Q: One aspartate, ringed by basic side chains from a nanobody, stands out on the target, a response regulatory domain-containing protein from Rhodobacterales.

The target sequence is: MRVLFVDDEADILELIEIAIDFEDDIHPVFAPSGLEAIELIQAEPFDVIVLDVMMPWPDGPEVLRIARSAENQNNAKIVMCTAKTSPEDEQELRALGADHVLHKPFKPLKLADYLRNL

The starting nanobody is: EVQLVESGGGLVQPGGSLRLSCAASGFTVSHYYISWVRQAPGKGLEWIGRIRPVAGPKYNPSLKSLVTISRDNSKNTLYLQMNSLRAEDTATYYCAKPGGGGKGRGGVDGLAYWGQGTTVTVSS

How do they meet?

A: That aspartate is target D21, on a helix, and it forms salt bridges with binder R50, R52 and K58 in CDR2. The same loop reaches target L13, E14, E17 and F30. CDR1 meets target E36, L40 and E44, while CDR3 lies along the target loop around F22. Numbering is sequential along each chain and follows no antibody scheme. Every structure and binding outcome here is a computational prediction, not a measurement.

Q: What happens with binder mutations R50Y in CDR2 and R105N in CDR3?

A: The pair comes out about level in the prediction, so the start remains the running best. The binder gives up salt bridges from R50 to target D21 and from R105 to target D24. Y50 only grazes D21, while N105 rests against D24. New packing by binder Y32 and K103 may offset those losses.

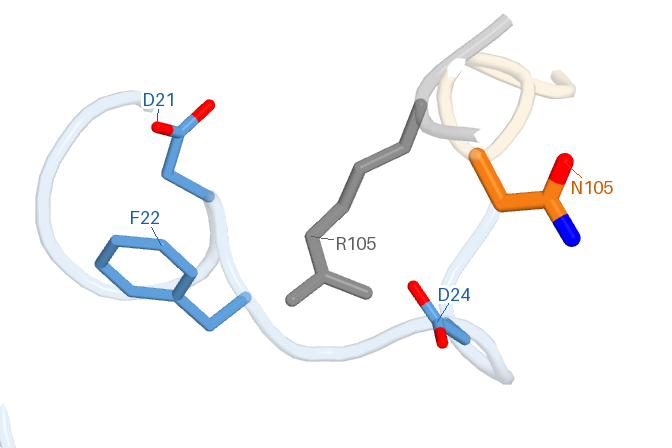
Binder mutation R105N, with the old side chain gray, the new one orange, and target D21, F22 and D24 blue. These views use one predicted model apiece and draw its polar contacts as dashes; the description keeps to bonds found in a majority of the models.

Q: What about R52K with P53E, both in CDR2?

A: This is a poorer predicted binder, and it is dropped. Binder R52 pairs with target D21 and P53 lies against target F30, but the variant has no reliable pose to compare. Glutamate may suit an aromatic neighbour less than proline does, though the trial cannot separate the mutations.

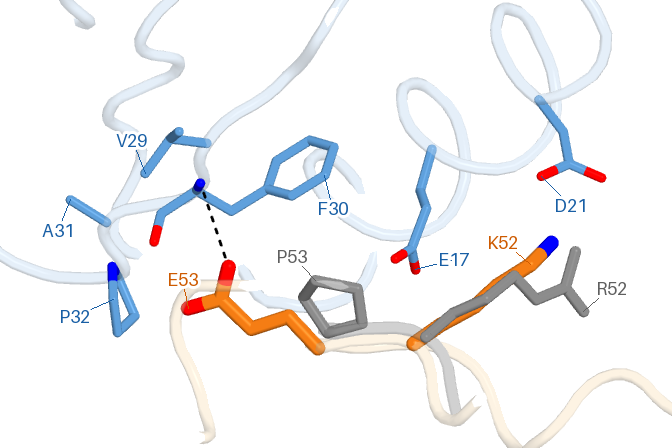
Binder mutations P53E and R52K, with target E17, D21 and F30.

Q: How does G101T in CDR3 fare?

A: Predicted binding is essentially unchanged, and the start stays. Glycine brushes target R2, H27 and P28, and threonine makes similarly faint contact with R2, H27, V29 and E44. Binder R52 loses its salt bridge to target D21 at no evident net cost.

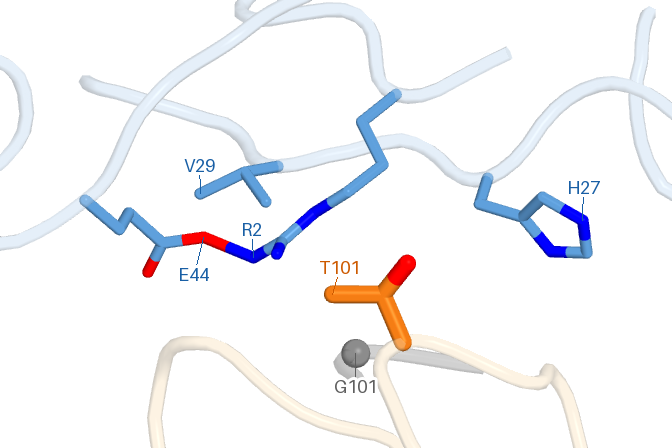
Binder mutation G101T, with target R2, H27, V29 and E44.

Q: And K58N in CDR2?

A: It comes out far ahead in the prediction and becomes the running best. Lysine has a salt bridge to target D21, whereas the neutral asparagine makes no lasting contact. Binder R52 also lets go of D21. Meanwhile binder A55 settles against target E14, K103 settles against D21, and G100 moves its backbone hydrogen bond from target R2 to H27. One reading is that too many positive charges were crowding one aspartate, and removing this one lets the loops sit better.

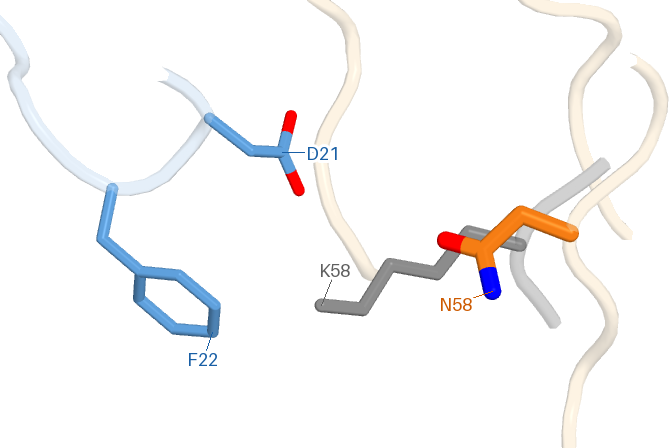
Binder mutation K58N, with target D21 and F22.

Q: With K58N carried forward, what do V54I in CDR2 and G101D in CDR3 do?

A: They are predicted to diminish binding greatly, and neither is kept. Binder V54 nestles among target L13, E14 and F30, with a backbone hydrogen bond to E17, while G101 skims target R2 and H27. The variant cannot be placed with confidence. Extra bulk, the new negative charge or both could be responsible.

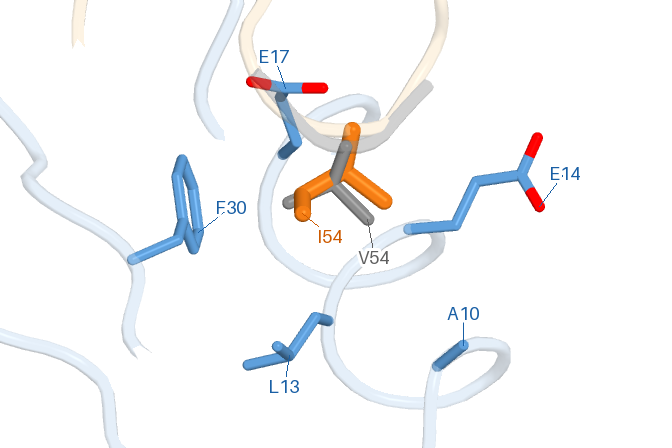
Binder mutation V54I, with target L13, E14, E17 and F30.

Q: What does G100R in CDR3 do?

A: By the model, it is about as likely to bind, so the running best stands. The backbone hydrogen bond to target H27 gives way to arginine packing against target R2. That puts like charges close together, which may cancel the benefit of the added contact.

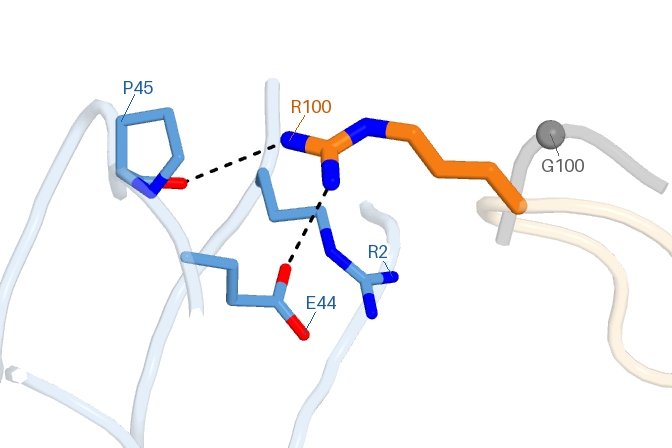
Binder mutation G100R, with target R2, E44 and P45.

Q: How about P53L in CDR2 with R105Y in CDR3?

A: The pair comes out behind in the prediction and is set aside. Binder L53 keeps target F30 and adds packing with P28 and a backbone hydrogen bond to E17. Binder Y105 keeps target F22 but loses arginine's contacts with D21 and its salt bridge to D24. Binder H31 also loses its hydrogen bond to target E36. The polar losses may outweigh the gains, but neither mutation is isolated.

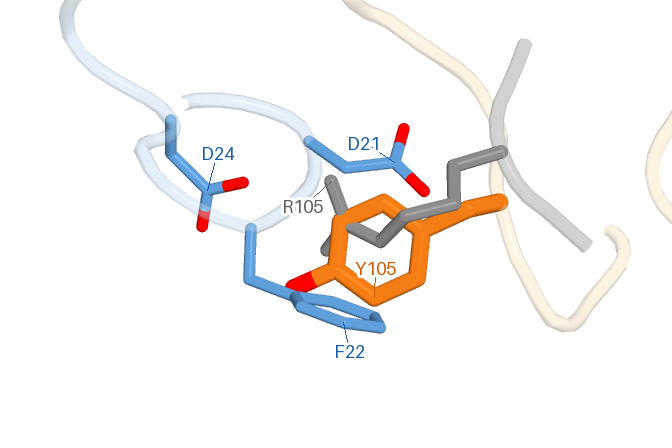
Binder mutation R105Y, with target D21, F22 and D24.

Q: And V54S together with R105K?

A: The result is a much poorer predicted binder, and it is discarded. No dependable pose emerges. Serine offers little to replace valine's nonpolar contact with target L13 and F30. Lysine keeps the charge but lacks the flat, hydrogen-bonding head that arginine brings to target D21, F22 and D24. Either change could matter.

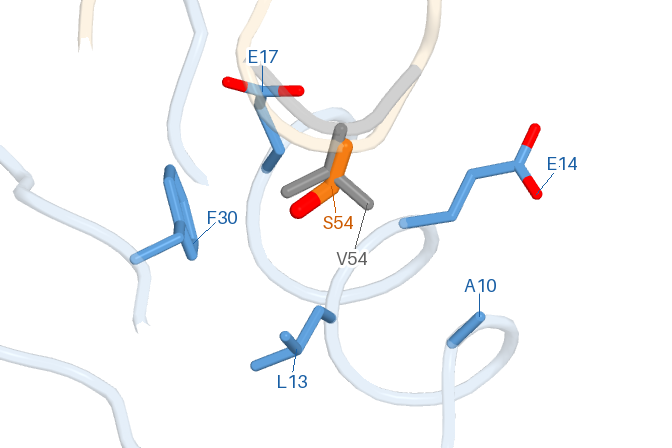
Binder mutation V54S, with target L13, E14, E17 and F30.

Q: What comes of R50Y with K103Y in CDR3?

A: By the model, this variant is far less likely to bind, and the running best holds. Its placement is uncertain. It removes binder R50, which pairs with target D21, and K103, which lies against target D21 and P28 while hydrogen bonding to the backbone of E23 and I26. R50Y is tolerated in an earlier pairing, so suspicion leans toward K103Y, although the background differs.

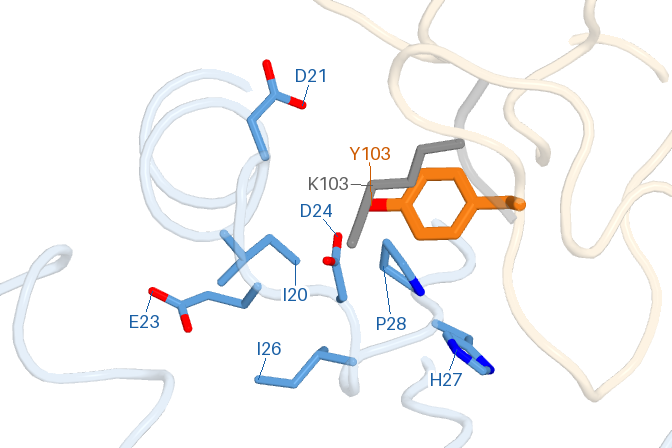
Binder mutation K103Y, with target D21, E23, I26 and P28.

Q: What about V54R alone?

A: It falls far behind in the prediction and is not kept. Arginine retains valine's contacts and adds packing against target E17, while binder A55 shifts from target E14 to I18 and G100 loses its bond to target H27. Those changes do not readily explain so large a drop. Perhaps the patch at target L13 and F30 suits a compact nonpolar side chain despite the nearby acids.

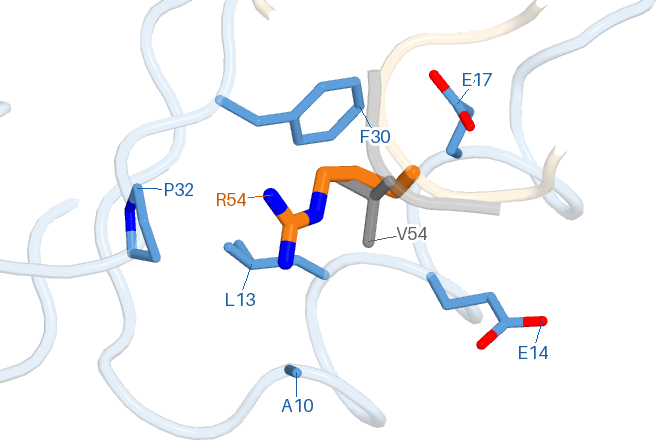
Binder mutation V54R, with target L13, E14, E17 and F30.

Q: How do G101N and R105Y do together?

A: They are predicted to diminish binding, so both are dropped. Binder N101 only grazes target D24 and H27. Y105 again holds target F22 while giving up D21 and D24. Both trials containing R105Y fall behind, which suggests a cost without isolating it.

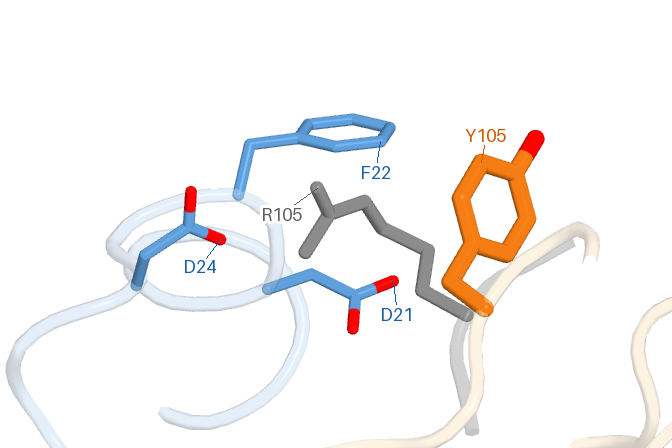
Binder mutation R105Y, with target D21, F22 and D24.

Q: What is the outcome of R52Y?

A: It makes a far poorer predicted binder, and arginine stays. In the running best, binder R52 lies against target E17, whereas the tyrosine variant finds no convincing pose. A rigid, neutral ring plausibly suits this acidic helix less than a long, positive side chain.

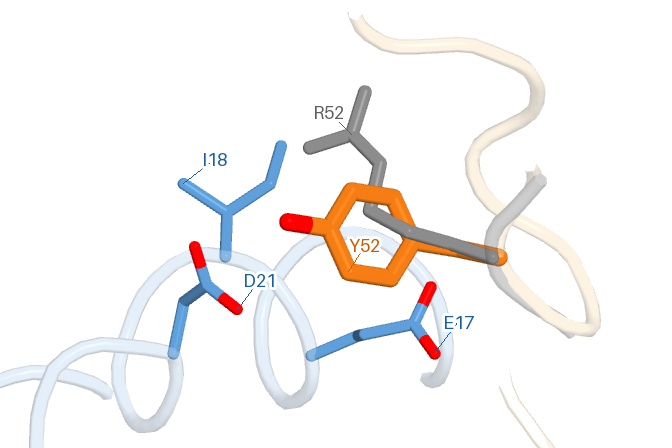
Binder mutation R52Y, the variant laid onto the earlier design's pose, with target E17, I18 and D21.

Q: And G101D by itself?

A: It comes out far behind in the prediction and is rejected. Where glycine hardly meets the target, D101 makes a backbone hydrogen bond to target H27. However, binder G100 loses its own bond to H27, and R105 loses its hold on target D21. Since threonine is tolerated here in the starting design, the likely trouble is negative charge facing an acidic surface. This mutation could also account for the earlier result with V54I, leaving isoleucine's effect unknown.

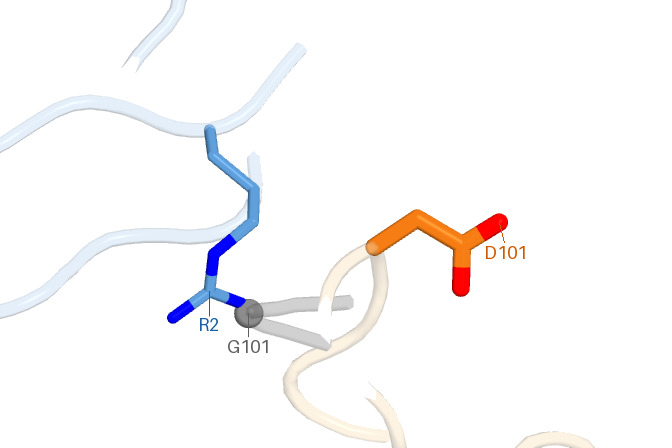
Binder mutation G101D, the old binder laid onto the new pose, with target R2.

Q: What do H31Y in CDR1 and G56P in CDR2 do?

A: Together they are predicted to boost binding, and they join K58N in the running best. Binder Y31 keeps histidine's hydrogen bond to target E36 and its packing with L40, and the longer side chain also bonds to E39. Binder P56 just brushes target E14, where glycine has no stable contact, and R52 regains its salt bridge to target D21. Tyrosine's reach or proline's stiffening of the loop may help, but the credit cannot be divided.

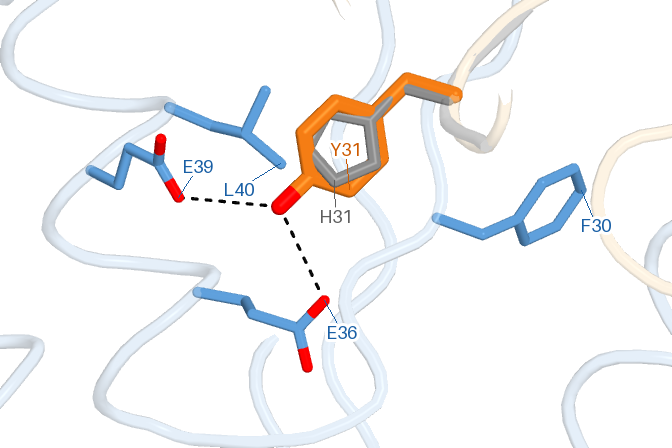
Binder mutation H31Y, with target F30, E36, E39 and L40.

Q: On that design, what does K103Y do alone?

A: It leaves the nanobody much less likely to bind, by the model, and lysine is retained. The variant has no trustworthy pose. Lysine's slim chain lies against target D21 and P28, and its charged tip can donate hydrogen bonds to the backbone of both E23 and I26. A bulky ring with one hydroxyl probably cannot reproduce that fit.

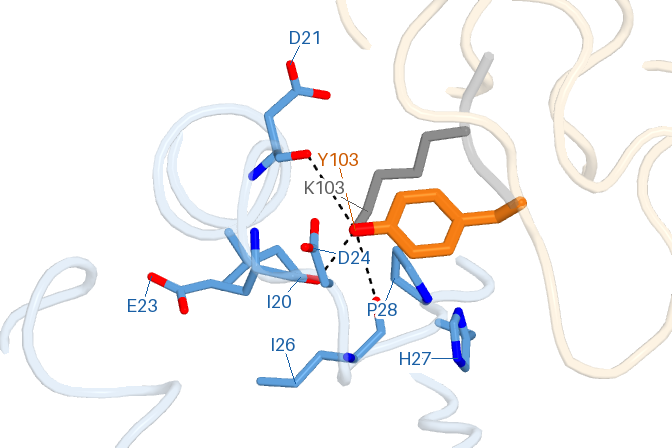
Binder mutation K103Y, with target D21, E23, I26 and P28.

Q: How does R52K fare alone?

A: It is a poorer predicted binder, so the running best is unchanged. Arginine rests on target E17 and pairs with D21, while lysine scarcely reaches E17. Charge alone seems insufficient. Because the salt bridge disappears without evident harm in earlier trials, arginine's reach and packing may matter more.

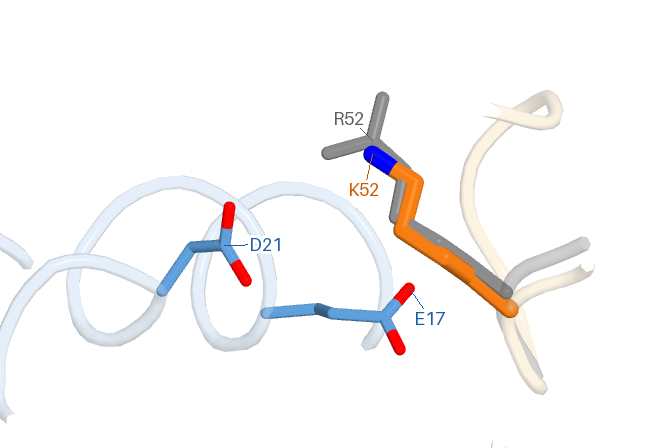
Binder mutation R52K, with target E17 and D21.

Q: And R105G?

A: It comes out behind in the prediction and is not adopted. In this running best, binder R105 lies against target D21 and F22, and glycine holds neither. New packing by binder Y33 and A55 apparently fails to compensate. Asparagine is tolerated here alongside R50Y in the starting design, so the cost may reflect lost contact or a looser loop more than lost charge.

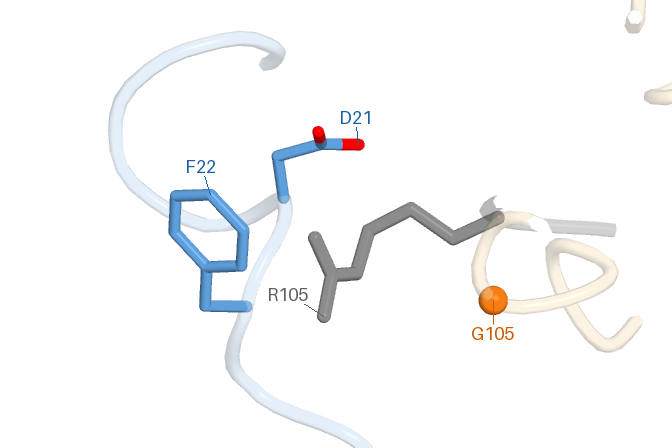
Binder mutation R105G, with target D21 and F22.

Q: Which design is best overall?

A: The one carrying H31Y, G56P and K58N. It is a far better predicted binder than the start, and its interface is modelled with confidence.

Its sequence is: EVQLVESGGGLVQPGGSLRLSCAASGFTVSYYYISWVRQAPGKGLEWIGRIRPVAPPNYNPSLKSLVTISRDNSKNTLYLQMNSLRAEDTATYYCAKPGGGGKGRGGVDGLAYWGQGTTVTVSS

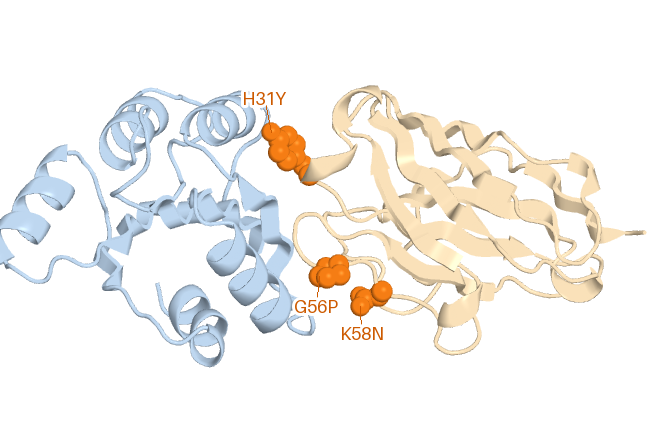
The whole final complex, target pale blue and binder pale orange, with the side chains changed by H31Y, G56P and K58N as orange spheres.

Q: What does this target want from a binder?

A: The predictions favor well-placed positive side chains and hydrogen-bond donors around a small nonpolar contact. They favor lysine at binder 103, reaching the backbone of target E23 and I26, and arginine at binder 52, spanning target E17 and D21. Compact valine at binder 54 covers target L13 and F30, with P53 beside it. Binder R50 pairs with target D21 and R105 covers D21 and F22, though both can be replaced together in the starting design. Neutral asparagine is strongly preferred to lysine at binder 58, and Y31, facing target E36, E39 and L40, is favored in combination with P56.

The predictions argue against aspartate at binder 101, tyrosine at 52 or 103, lysine at 52, arginine at 54 and glycine at 105. Acidic as this site is, they reward positive charge only where the side chain fits, and the largest predicted gain comes from giving up a salt bridge to target D21.